The starting design is a helical minibinder of 87 residues, modelled against a bacterial YlxR family protein.

Target sequence: MKGHIPERTCVGCRRKAPKGQFVRVARAPGGGVSIDPTGRSPGRGAYVCPREGCVRQARKRRALSRALRVEVDEGFYDELLRYVLRLRGPQD

Starting binder: GPEYFSGHMNEIYELSLRNPVLAISQIDPEDIEGELSGLSKAERRRIKRRHEEALDAIDPDAEAAEGFVREVLREIFAAVEKSKALQ

The binder meets an arginine-rich surface with acidic side chains: D28 and D31 pair with target R8, while E52 and D56 pair with target R44. Helix 2 lies along the target loop from G39 to G43, and H8 in helix 1 rests on target P6. Throughout, residues belong to the binder unless marked as the target's.

All structures and effects on binding here are a model's predictions, not measurements. Each mutant is built from the best design so far, the parent, and compared with it.

## S25L

Problem: S25 in helix 2 sits against target P42 and G43, hydrogen-bonding to the latter's backbone and, through its own backbone, to target R24. What does S25L do?

Solution: The mutant ranks far worse, and the model cannot place it reliably. Leucine lacks the hydroxyl and probably crowds the loop.

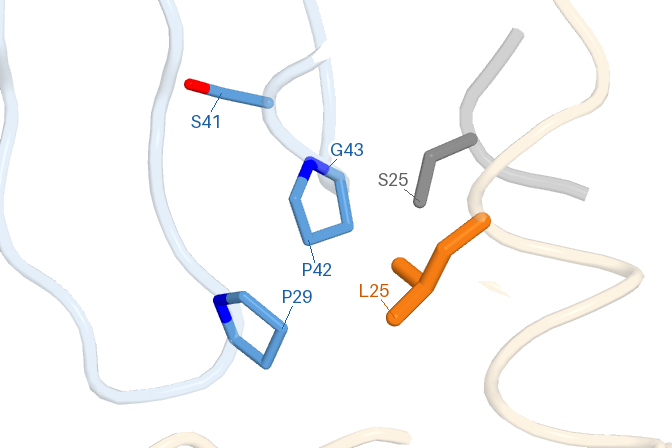
S25L beside target P42 and G43, with the old side chain gray, the new one orange and target residues blue. Throughout, dashed lines are the polar contacts of just the one model drawn; a bond that most other predictions lack is treated as absent in the text.

## D31R

Problem: D31 in helix 3 forms a salt bridge with target R8. What happens when D31R reverses its charge?

Solution: Binding becomes far less likely, by the model, and no dependable pose emerges. Two arginines facing each other presumably repel.

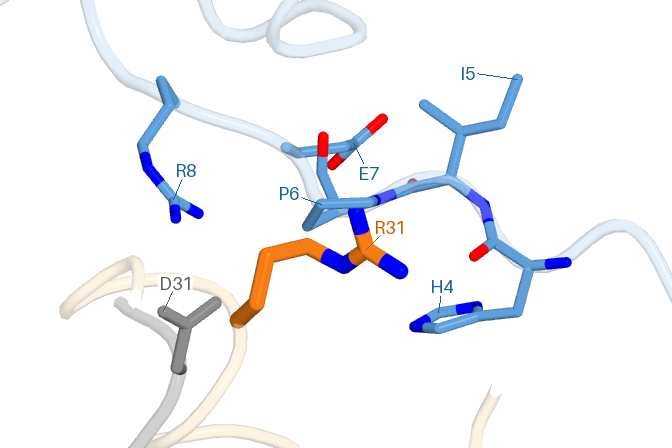
D31R laid onto the parent's pose, near target P6, E7 and R8.

## D31F

Problem: Can an aromatic ring, D31F, stand in for that salt bridge to target R8?

Solution: It too ranks far worse, with its placement uncertain. Phenylalanine is neutral, so the lost attraction may matter even without added repulsion.

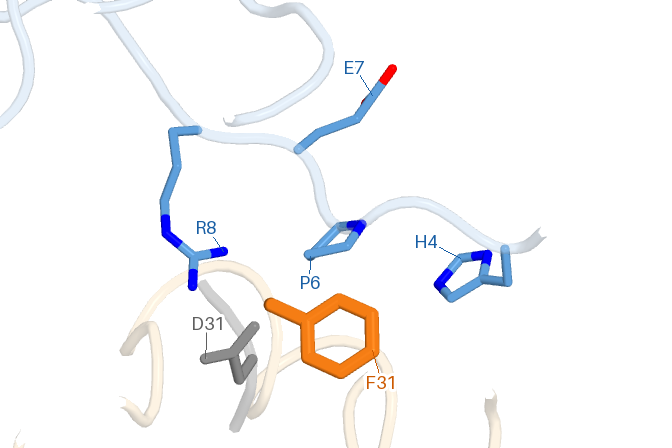
D31F laid onto the parent's pose, near target H4, P6 and R8.

## E52F

Problem: E52 in helix 4 forms salt bridges with target R44 and R69. How does E52F fare?

Solution: It falls far below the parent, without a convincing pose. A ring can stack on arginine, but apparently cannot replace a carboxylate shared between two.

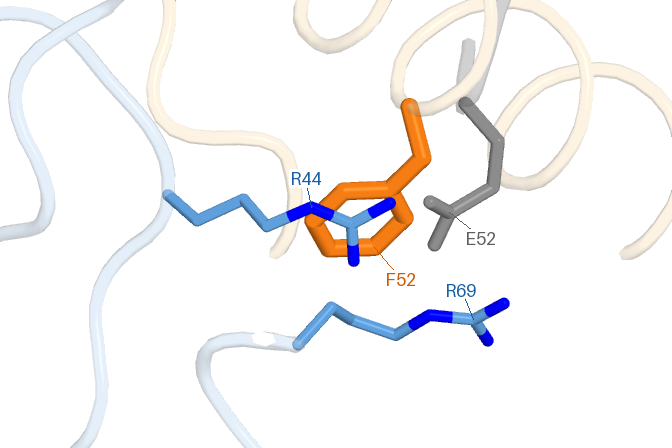
E52F with target R44 and R69.

## H8F

Problem: H8 rests on target P6. What comes of a less polar ring, H8F?

Solution: This mutant ranks better and becomes the parent. F8 still meets target P6, plausibly offering proline a better nonpolar face. Elsewhere, Q26 gains a backbone hydrogen bond to target R8 and E30 a salt bridge to target K16, while D28 leaves target Y47.

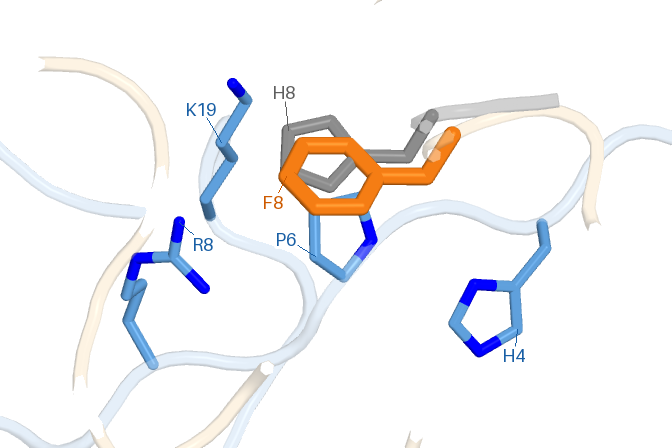
H8F among target H4, P6, R8 and K19.

## F8Y/L55T

Problem: F8 touches target P6, and L55 in helix 4 lies against target R44. What if F8Y/L55T makes both more polar?

Solution: The pair ranks far worse, and the model finds no firm placement. Tyrosine's hydroxyl may fit poorly, or threonine may cover the arginine less well; their effects cannot be separated.

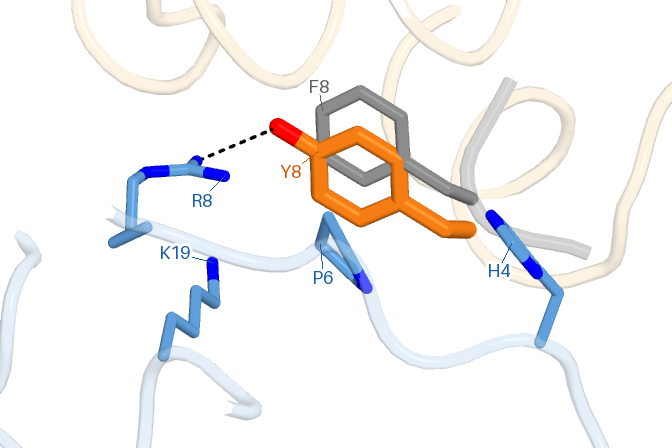
F8Y, one of the two substitutions, near target H4 and P6.

## I58F

Problem: I58 in helix 4 only grazes target P29 and G43 in this parent. How does the larger side chain of I58F compare?

Solution: The model rates it far less likely to bind. F58 settles against target P29, but L55 loses target R44 and D59 loses its links to target R27 and G30. The ring may push its neighbors off the surface.

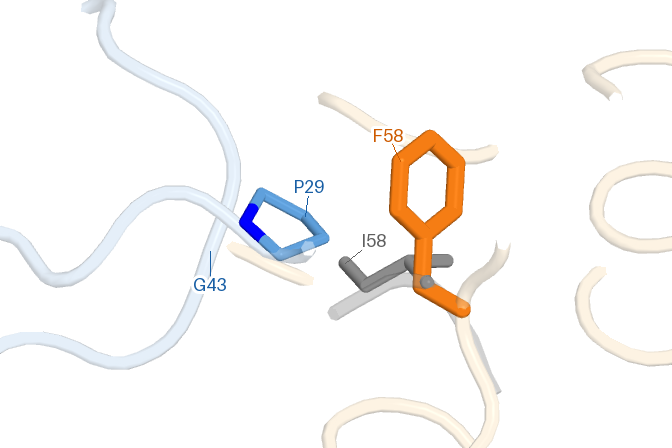
I58F with target P29 and G43.

## F8S

Problem: F8 presents a ring to target P6. What happens with a small polar replacement, F8S?

Solution: The ranking is far worse. Serine still touches target P6, though presumably over less surface, and farther away D59 loses its backbone hydrogen bond with target G30.

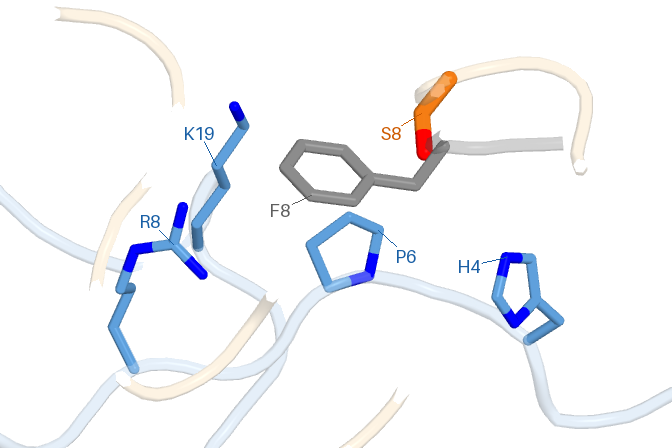
F8S near target H4, P6 and R8.

## D59V

Problem: D59 in helix 4 has salt bridges to target R27 and R44, plus the backbone bond to target G30. What does removing its charge with D59V do?

Solution: The ranking hardly moves, and the parent stays. Valine keeps only the backbone bond, suggesting that these particular salt bridges are dispensable.

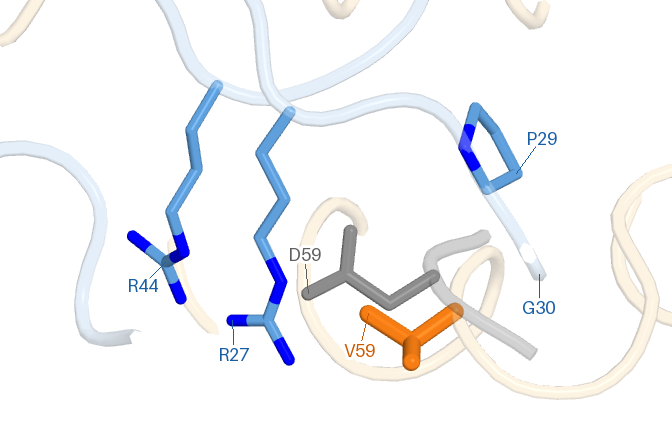
D59V with target R27, P29, G30 and R44.

## G34H

Problem: G34 in helix 3 makes no consistent contact with the target. Does adding a side chain through G34H matter?

Solution: Yes, the mutant is more likely to bind, by the model, and the parent now carries H8F/G34H. H34 reaches target H4, which probably extends the interface. Replacing glycine may also steady the helix.

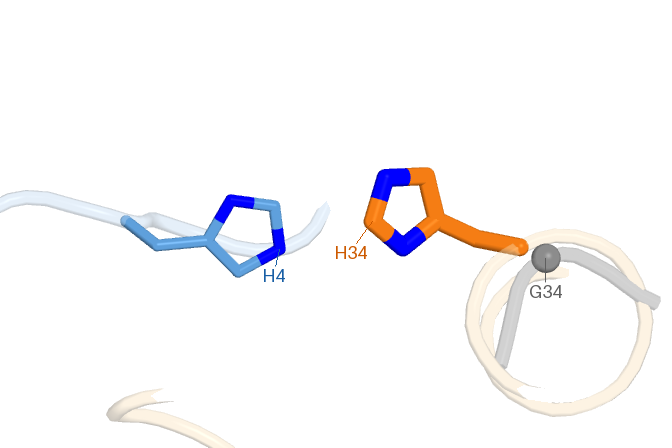
G34H beside target H4.

## E35I/I58M

Problem: E35 in helix 3 has no lasting target contact, while I58 brushes target P29 and G43. Where does E35I/I58M land?

Solution: It ranks far worse. I35 finds no partner and M58 leans on target P29, but D59 loses target R27 and G30, and S25 its backbone bond to target R24. This echoes I58F, although either substitution could be responsible.

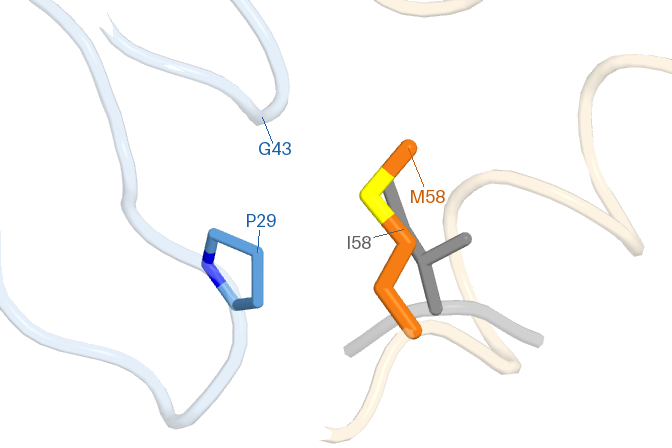
I58M, one of the two substitutions, with target P29 and G43.

## D31E

Problem: D31 pairs with target R8. What follows when D31E keeps the charge but adds one methylene?

Solution: Predicted binding is far less likely, with no trustworthy pose. Charge alone seems insufficient here; the salt bridge probably depends on aspartate's shorter reach.

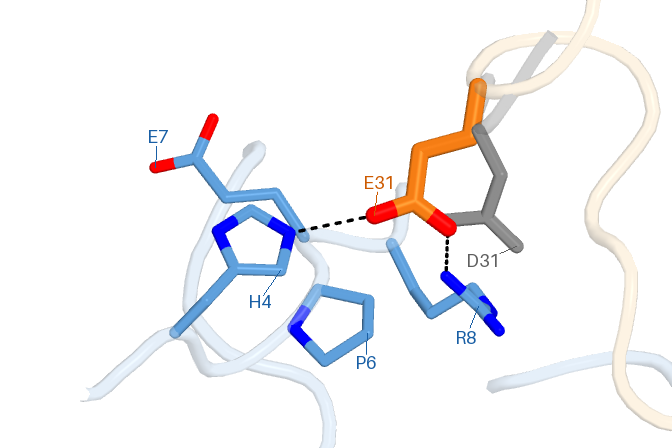
D31E near target P6, E7 and R8.

## I58E

Problem: I58 lightly contacts target P29 and G43. How does an acid, I58E, do in its place?

Solution: The mutant ranks worse. E58 just skims target P29, and although H34 gains a hydrogen bond to target H4, D59 again loses target R27 and G30. Isoleucine's compact, branched shape may seat this end of the helix best.

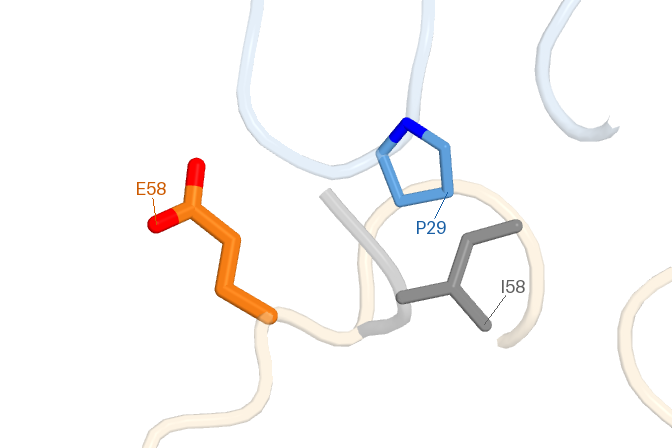
I58E near target P29, with the parent laid onto the mutant's pose.

## L22V

Problem: L22 in helix 2 lies against target R40 and P42. What is the effect of shortening it with L22V?

Solution: The two designs rank about level, so the parent is kept. V22 holds target P42 but lets go of target R40, a contact that appears to contribute little.

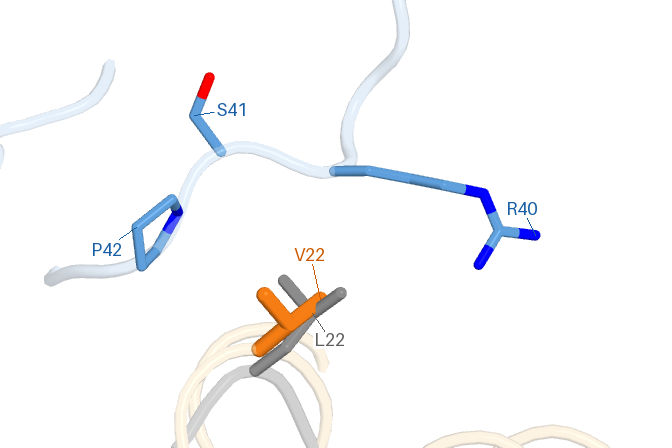
L22V with target R40, S41 and P42.

## L22V/P60R

Problem: L22 touches target R40 and P42, whereas P60 in helix 4 has no stable contact in this parent. What does L22V/P60R bring?

Solution: It ranks better, and both substitutions join the parent. V22 touches both of leucine's partners, and R60 makes no regular contact. D59 engages target R27 and R44 more closely but loses its bond to target G30, so that bond is apparently not essential.

Since L22V alone is neutral, P60R likely supplies the gain, by itself or with valine. Removing proline may relax the local backbone, but the contacts do not settle the cause.

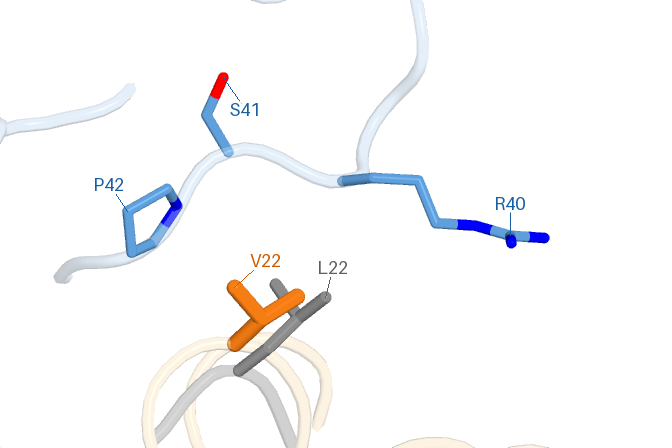
L22V, one of the two substitutions, beside target R40, S41 and P42.

## E30D

Problem: E30 in helix 3 forms a salt bridge with target K16. Does the shorter acid of E30D change anything?

Solution: Binding looks about as likely to the model, and E30 is retained. Aspartate makes the same bridge, perhaps because the flexible lysine adjusts.

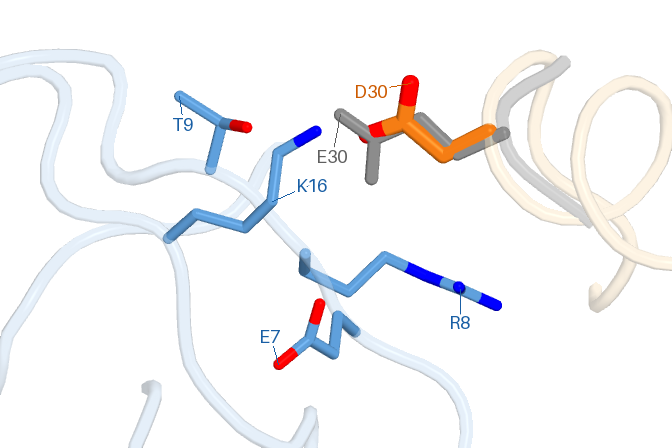
E30D with target R8, T9 and K16.

## D28E

Problem: D28, in the loop before helix 3, rests against target R8. How about lengthening it with D28E?

Solution: The rank is essentially unchanged, leaving the parent in place. E28 touches target Y47 as well as target R8, so there seems to be room for either acid.

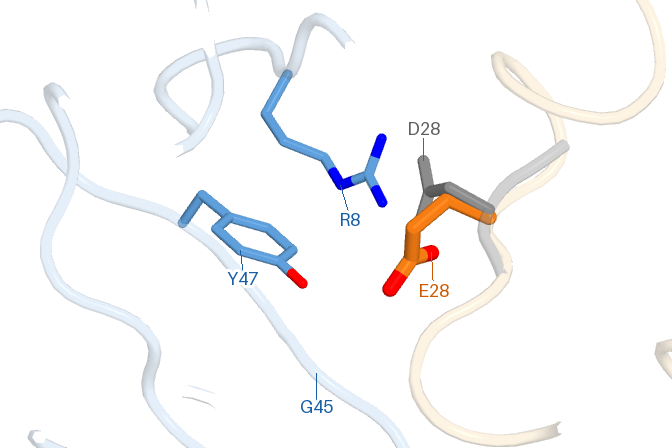
D28E with target R8, G45 and Y47.

## E3D/D31L

Problem: E3, in the opening loop, has no persistent target contact, and D31 pairs with target R8. What does E3D/D31L yield?

Solution: It ranks far worse, and its pose is unresolved. Given the other mutants at position 31, the missing aspartate is the likelier cause, though E3D is not tested alone.

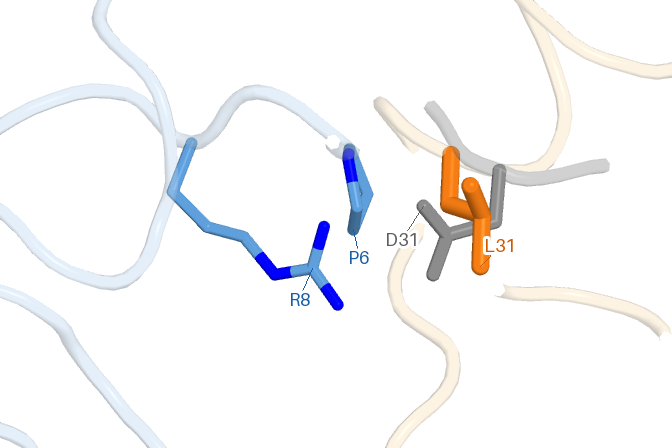
D31L, one of the two substitutions, near target P6 and R8.

## D31W

Problem: Could the broad ring of D31W replace the salt bridge to target R8?

Solution: By the model, this mutant is far less likely to bind. The binder shifts and W31 finds no steady partner. S25, D28 and H34 lose contacts with target R24, R8 and H4, respectively, suggesting that aspartate helps align the wider interface.

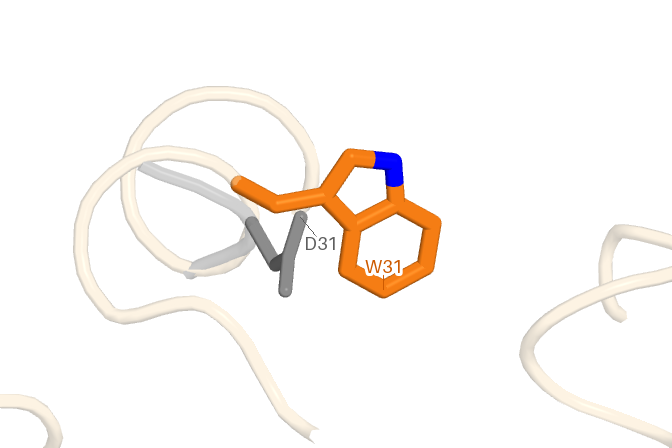
D31W with the parent laid onto the mutant's pose and no target residue near enough to draw.

## What the target wants

The best design carries H8F/L22V/G34H/P60R. It ranks far better than the start, and its interface is predicted with confidence.

Final binder: GPEYFSGFMNEIYELSLRNPVVAISQIDPEDIEHELSGLSKAERRRIKRRHEEALDAIDRDAEAAEGFVREVLREIFAAVEKSKALQ

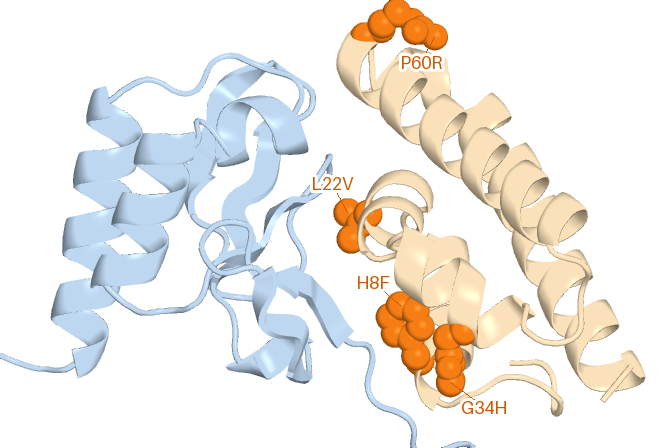
The final complex, with the target pale blue, the binder pale orange and side chains that differ from the start as orange spheres.

The predictions favor well-placed acids facing the target's arginines, above all aspartate at 31 for target R8 and glutamate at 52 for target R44 and R69. They also favor a small hydrogen-bonding serine at 25 against the target loop. Around this core, they prefer phenylalanine at 8 on target P6, histidine at 34 on target H4, and isoleucine at 58 beside target P29. Arginine is preferred to proline at 60, at least alongside V22.

Positions 22, 28 and 30 accept conservative substitutions, and 59 can give up its charge. The changes to avoid, by the model, are replacing D31, even with glutamate, removing the acid at 52, shrinking the ring at 8 to a small polar group, and adding bulk at 25 or bulk or negative charge at 58.